# Reshaping a minibinder for a Sphingomonadales nucleotidyltransferase

The target was a nucleotidyltransferase family protein from Sphingomonadales.

Target sequence: MRGAREPWWIIGSAAVALHGADAGHVHDVDLLVGHDDARRLFARLNIAPLTMAPDPLFRSALFARWSAPPVPVEIMAGFAVASGETWSPVWPQSRRAVRIGEAVLYVPERGELIALLRRFGRPKDQLRAAALEGRAPG

Starting binder: MEESEKERRKREMFALILLLMFLDYLMNNFDADEEEIDRFVRRMREVYRKYEKEEGGDDADFEELFREFLRAA

Computed backbone of the complex, before any changes:
């Protein structure tokens, strides 16, 4: 009742930055949640889901943009990426906790995030994947 | 990187950190009422403006500003 009932992740450029790699310019935070948690968030934040225009690479069952903060948050559920002739769901199998002060954020493990960015396949995603690969374990 | 670009990057990183700390709170408190959310957003913008005018801060500044936000909420 009080918080998220399903696993959630930050993905995209903010997740790259949370791993300590060069994400370039982080324009927004991509928040991946389950369907029920997305609906609860939309209601709580008083934001409406957006009707997605067809996109050859990405789709979401539910999507909204929360723009009140200085950095907007894109909230998505049922997120999928094009894979050949079909849509491949994005729901990470790993979850790494990242601490900022007392706050705890979740991202996919480094290897899974690299793979995810390469599935996205845009030039900026490839650069971000390379930045994550360039960070050797200490 | 040019001086003005470095300053822009620092402001953007600070705003990102504030938002990420709020996301932790939000994802654990879906039942926060609308007034609480609005107060947090106004506070986040206020803290961000204060950071801009004081030309950034160190790690202590982040924690103190975050604690101040939590007290106001």
């Amino acid at each position: 009742m009080r918080g998220a009932r399903e696993p959630w992740w930050i993905i995209g450029s903010a997740a790259v930055a949370l791993h300590g790699a060069d994400a370039g310019h982080v324009h927004d935070v991509d928040l991946l949640v389950g369907h029920d948690d997305a609906r609860r968030l939309f209601a709580r934040l008083n934001i409406a889901p957006l009707t997605m225009a067809p996109d050859p690479l990405f789709r979401s069952a539910l999507f909204a943009r929360w723009s009140a903060p200085p950095v907007p948050v894109e909230i998505m559920a049922g997120f999928a990426v094009a894979s050949g002739e079909t849509w491949s769901p994005v729901w990470p199998q790993s979850r790494r906790a990242v601490r900022i002060g007392e706050a705890v954020l979740y991202v996919p493990e480094r290897g899974e995030l690299i793979a995810l960015l390469r599935r996205f396949g845009r030039p900026k995603d490839q650069l971000r994947a390379a930045a994550l690969e360039g960070r050797a374990p200490g | 990187m040019e001086e003005s670009e470095k300053e822009r990057r620092k402001r953007e990183m600070f705003a990102l950190i504030l938002l990420l700390m709020f996301l932790d709170y939000l994802m654990n408190n879906f039942d926060a009422d609308e007034e609480e959310i609005d107060r947090f957003v106004r506070r986040m913008r206020e803290v961000y403006r204060k950071y801009e005018k004081e030309e950034g801060g160190d790690d202590a500044d982040f924690e103190e500003l975050f604690r101040e936000f939590l007290r106001a909420a």

All structures and outcomes described here were predicted by computation, and none was measured in an experiment.

## The first helix and the loop beyond it

The first variant combined D24R and F30S. Binder D24, in the first helix, hydrogen-bonded to the backbone of target V104. F30, in the following loop, lay against target G3, A4, D37, R40 and L41, while its backbone bonded to target R2 and R44.

The variant ranked far worse than the start, which remained the incumbent. The model could not place it reliably on the target. Reversing a charge and removing a large ring may each have cost an anchor.

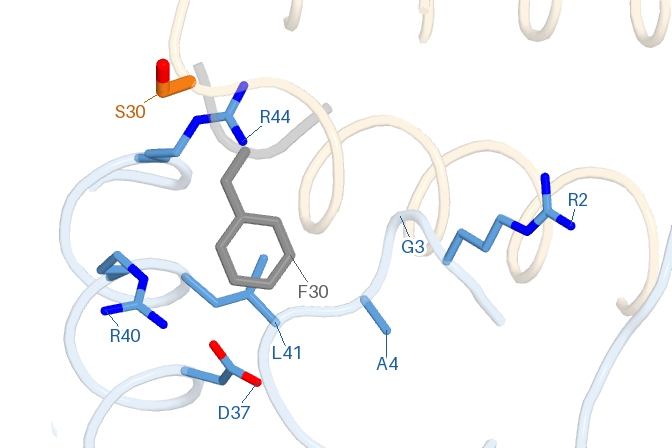
F30S beside target R2, R40, L41 and R44, with the old side chain in gray, the new one in orange and target residues in blue. Throughout, dashed lines are the polar contacts of just the one model drawn; some don't hold up in repeat predictions, and the text doesn't count them.

Next came L26Y and I37V. Binder L26 touched target L41 and L45, and I37, in the second helix, also met target L45. The pair was predicted to impair binding severely, and no dependable arrangement of the complex emerged. Tyrosine may have been too bulky and polar for this leucine patch, while valine offered less reach.

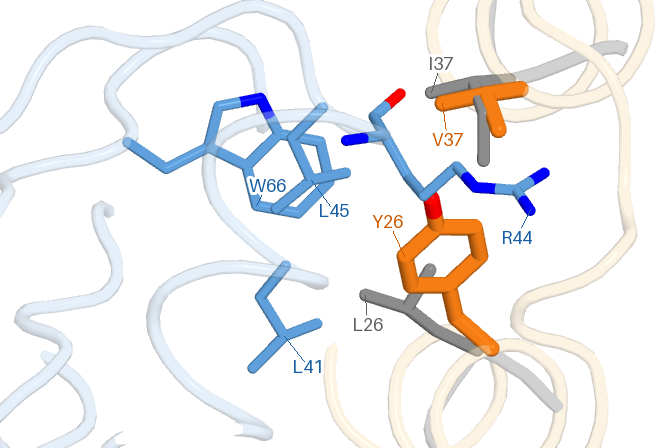
L26Y and I37V near target L41, R44, L45 and W66.

Another variant paired L23M with E34Q. Binder L23 rested on target V73, whereas E34 only grazed target R44 and N46. The ranking hardly moved, so the incumbent stayed. M23 kept target V73 and added L31, and Q34 remained peripheral. One flexible hydrophobic side chain apparently stood in for another.

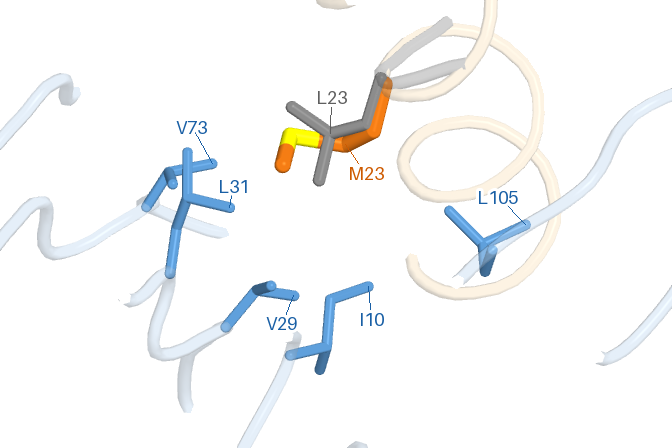
L23M among target I10, V29, L31, V73 and L105.

F30Y and D31R changed the loop's ring and its neighbor, which leaned on target R2. By the model, this variant was far less likely to bind. Y30 lost target D37 and the backbone bond to R2, R31 merely brushed target R44, and binder A32 lost its bond to that arginine. A positive charge was plausibly unwelcome among the target's arginines, though the new hydroxyl could also have disturbed the loop.

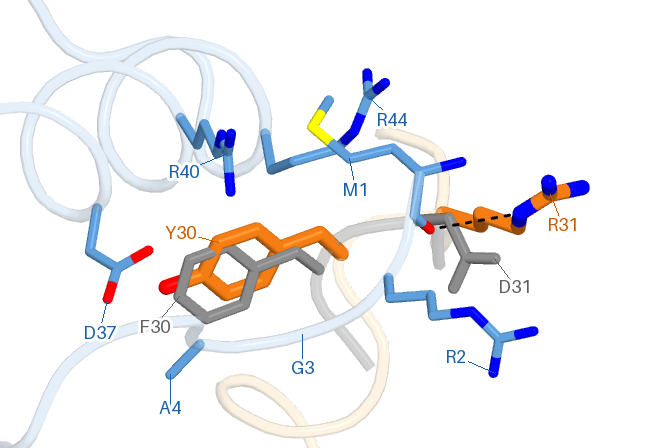
F30Y and D31R with target R2, D37, R40 and R44.

F30Y was then combined with F22M, at a first-helix position that lay on target W66. The result was inferior by the score. Yet M22 still met target W66, binder L26 now reached it too, and Y30 retained the phenylalanine's contacts. The contacts did not explain the decline.

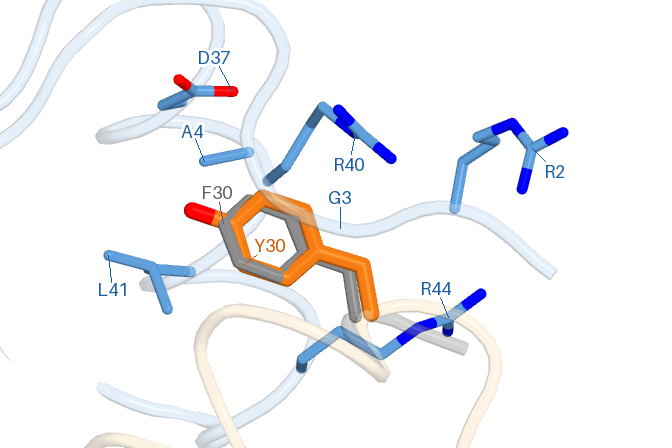
F30Y alongside target G3, A4, D37, R40 and L41.

F22L and M27I altered the same partner of target W66 and a methionine that nestled against target W8 and L41, with a backbone bond to A4. These swaps were computed to be strongly unfavorable, and the binder's placement became uncertain. Isoleucine branches close to the backbone and may not have fitted where slender methionine did, although losing the ring at binder position 22 could have contributed.

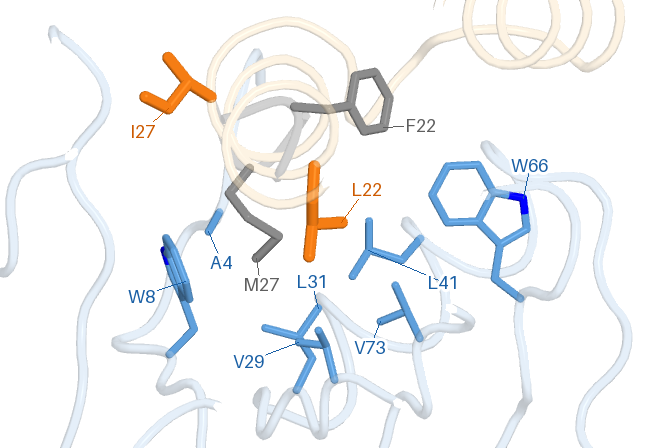
M27I and F22L, laid onto the earlier design's pose, near target A4, W8, L41 and W66.

N28I, at a residue that skimmed target R2 and G3, was tried with F30Y in the loop. This variant ranked far worse, even though I28 gained a backbone bond to target G3 and binder L20 reached target I10. Y30 lost the backbone bond to target R2. Tyrosine here had now accompanied a decline with three different partners, which cast suspicion on its hydroxyl without isolating it.

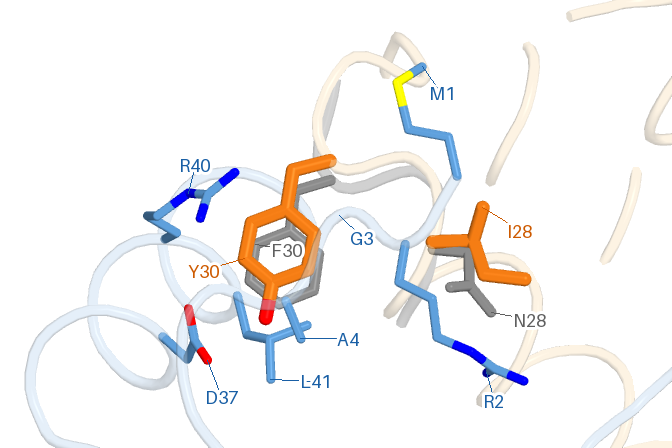
F30Y and N28I beside target R2, G3, A4 and D37.

L23V and M27E replaced the leucine on target V73 and the methionine on target W8 and L41. The variant was far inferior by the score and had no trustworthy pose, so the start was still the incumbent. Pressing a charged glutamate against hydrophobic residues was a likely cost, and valine's weaker preference for helices may have added to it.

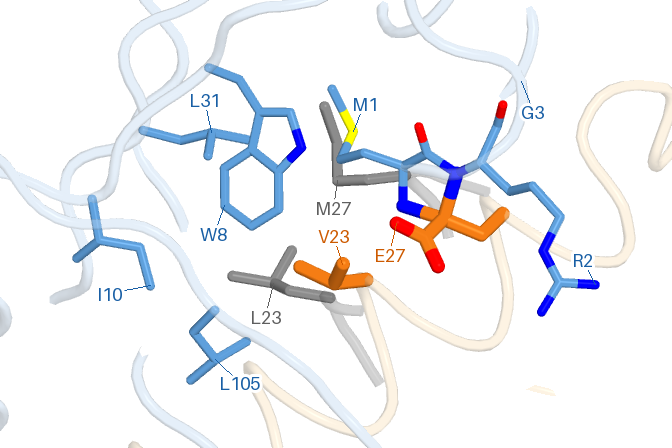
M27E and L23V with target R2, W8, I10 and L31.

## The second helix and its neighbors

R45W and L70Q lay farther along the binder. R45, in the second helix, touched target P70 and hydrogen-bonded to the backbone of A68. L70, in the third helix, had no lasting contact with the target.

The pair was predicted to improve binding and became the incumbent. W45 kept the hydrogen bond and covered target P69 as well as P70. Q70 lightly touched target E102, and binder F66 gained target I100. Tryptophan can both donate a hydrogen bond and lie flat against prolines, a plausible source of the gain, although Q70 may have shared in it.

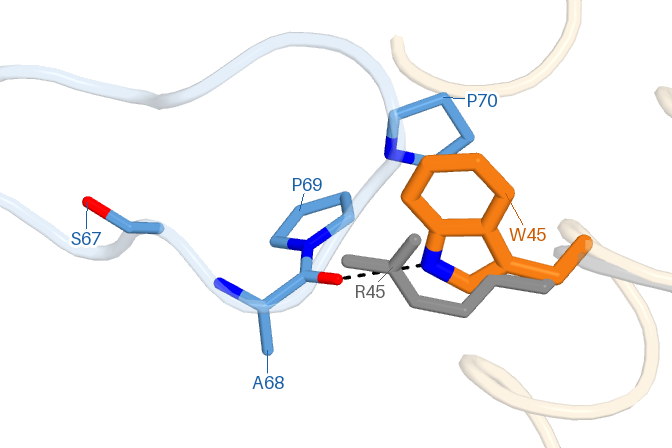
R45W next to target S67, A68, P69 and P70.

On this background came L20Y and A32Q. Binder L20 sat among target L18, V29, I100 and L105, and the backbone of A32 bonded to target R44. The variant ranked worse. Q32 preserved that bond, but Y20 traded target V29 and I100 for I10, and binder M21, L23 and F66 also lost contacts. A larger, polar-tipped ring probably fitted this hydrophobic patch less well.

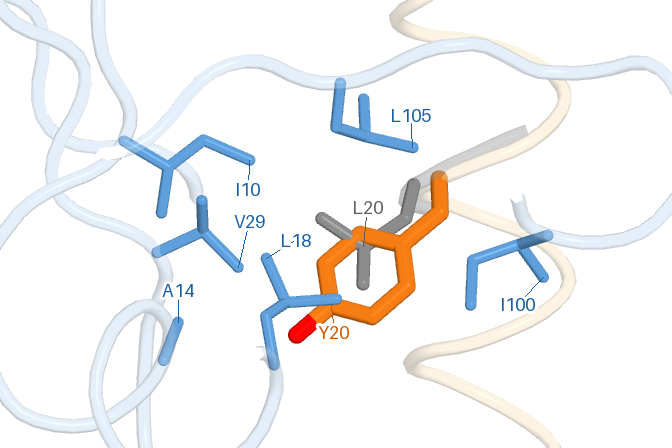
L20Y among target I10, L18, V29, I100 and L105.

N29E and I37D introduced acids where binder N29 had hydrogen-bonded to target R2 and I37 had lain on target R44 and L45. The combination was computed to be unfavorable. Binder D37 formed a salt bridge with target R44 but left L45. E29 exchanged target R2 for a backbone bond to R44, while binder A32 lost its own. The new charge pair seemingly did not repay the lost packing and rearranged loop.

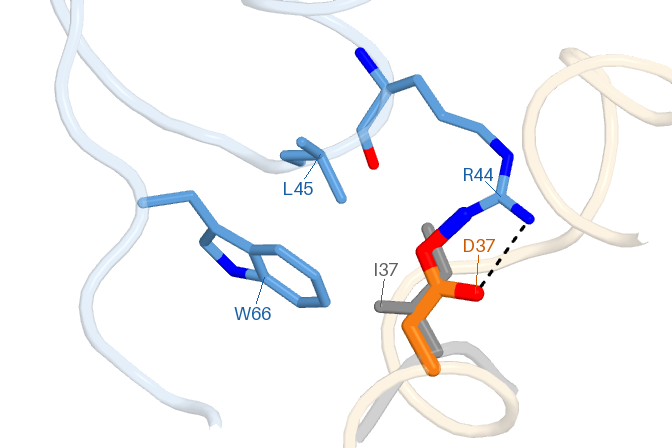
I37D beside target R44, L45 and W66.

L19G and F30M removed a first-helix side chain that touched target V29, P69, V71 and V73, and replaced the loop's ring near target R40 and L41. The variant was about as likely to bind, by the model, and was not kept.

M30 preserved the ring's packing and the bond to target R2, though not the bond to R44, suggesting that methionine could fill this site. G19 made almost no contact, while binder R9 and E12 gained target H25 and binder A15 gained target P70. Those additions may have offset the missing leucine.

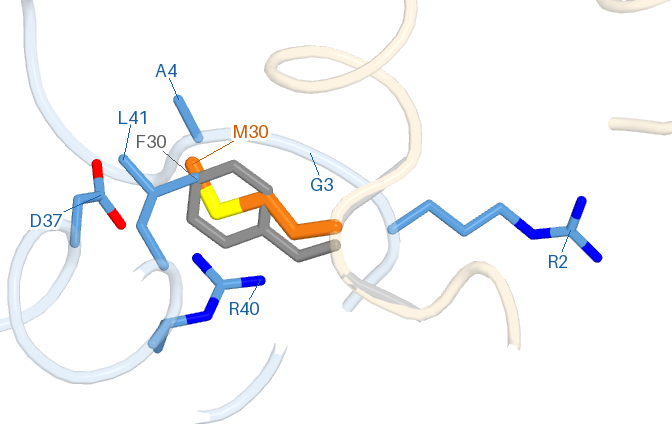
F30M with target R2, G3, A4, D37, R40 and L41.

A32I and W45H changed the alanine bonded to target R44 and the tryptophan over target P69 and P70. They were computed to be roughly neutral, leaving the incumbent in place. I32 added packing against target R44. H45 held target P70 and the bond to A68 but lost P69. A smaller ring able to donate a hydrogen bond seemed adequate, at least alongside I32.

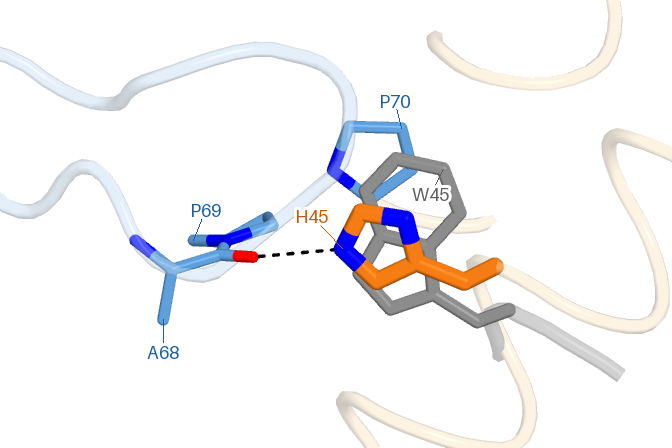
W45H near target A68, P69 and P70.

## The first and third helices

R9S and F66I replaced a first-helix arginine that formed a salt bridge with target D22 and a third-helix ring that touched target I100. The variant ranked about level with the incumbent and was set aside. Neither new residue kept a steady contact, so both original interactions appeared dispensable.

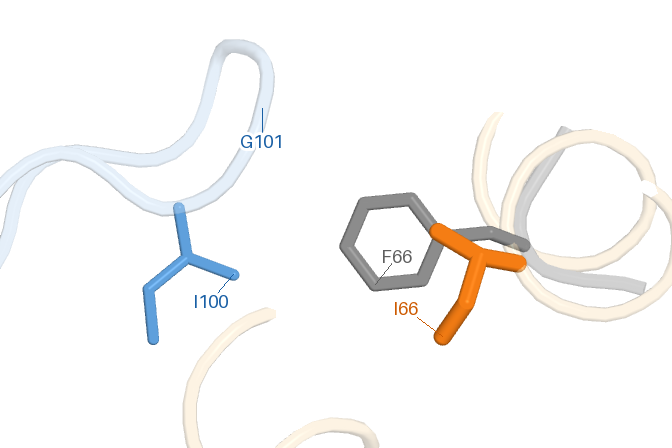
F66I beside target I100 and G101.

L26V and N29L altered the leucine against target L41 and L45 and the loop asparagine bonded to target R2. Together they were predicted to impair binding greatly. V26 scarcely reached either leucine, L29 bonded to target R2 through its backbone, and binder L23 shifted from target V73 to L31. With the earlier L26Y variant, this suggested a need for leucine's particular size and shape, though neither swap was tested alone.

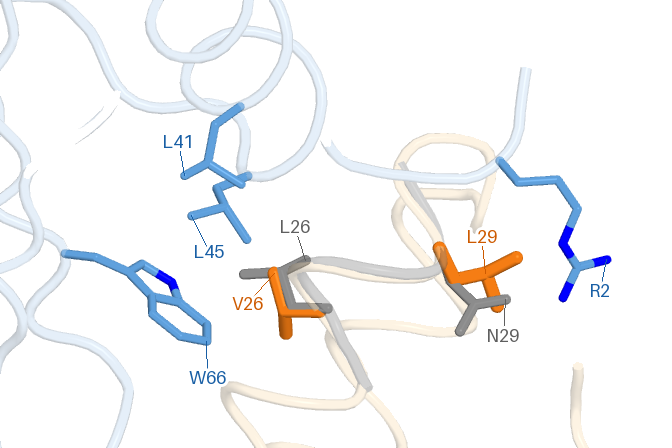
L26V and N29L with target R2, L41, L45 and W66.

I17L and M21A lay a turn apart in the first helix. Binder I17 only glanced off target I100, while M21 covered target I100 and A103. This variant was superior by the score and became the incumbent.

L17 now packed against target I100, and A21 kept only a faint touch on A103. Binder E12, M27 and F66 gained packing on target H25, L31 and A103, respectively, while binder L20, L23 and M44 lost target V29, V73 and P69. Leucine may have taken over the methionine's job while alanine left room for the third helix, but their contributions could not be separated.

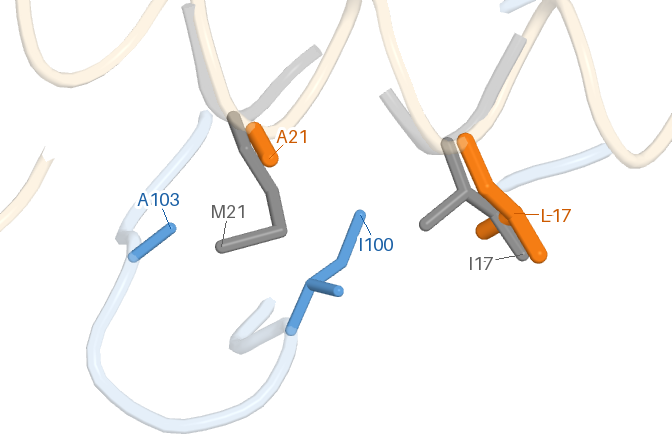
M21A and I17L next to target I100 and A103.

## The whole interface

The best design carried I17L, M21A, R45W and L70Q. It ranked far better than the start, and its interface was predicted with confidence.

Final binder: MEESEKERRKREMFALLLLLAFLDYLMNNFDADEEEIDRFVRRMWEVYRKYEKEEGGDDADFEELFREFQRAA

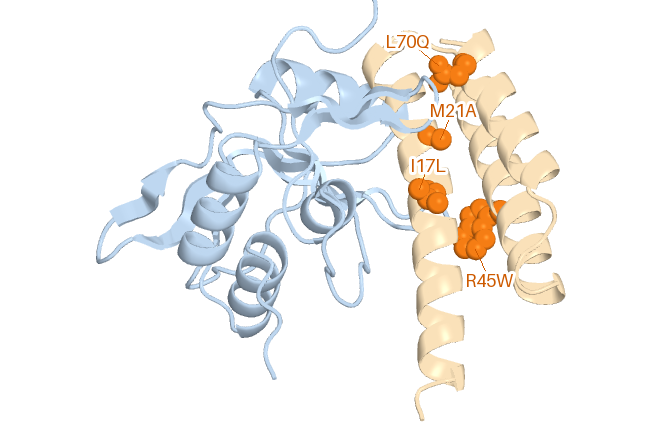
The final complex, with the target in pale blue, the binder in pale orange and side chains that differ from the start as orange spheres.

The predictions favored a first helix with a closely fitted hydrophobic face: L20 against target L18, I100 and L105, F22 on target W66, L26 on target L41 and L45, and M27 on target W8 and L41. Binder D24 supplied a hydrogen bond to the backbone of target V104. In the loop, position 30 suited a large nonpolar side chain, phenylalanine or possibly methionine, with its backbone bonded to target R2. In the second helix, hydrophobic I37 covered target L45.

The predicted gains came in pairs: leucine at binder position 17 with a small residue at 21, near target I100, and a hydrogen-bonding ring at 45, over the target's prolines, with glutamine at 70. Binder positions 9, 19, 34 and 66 tolerated the swaps tried.

Because every variant held two swaps, the warnings remained inferences. The predictions argued against tyrosine at binder positions 20, 26 and 30, much smaller residues at 30, branching near the backbone at 26 and 27, acids at 27 and 37, and arginine in place of the aspartates at 24 and 31.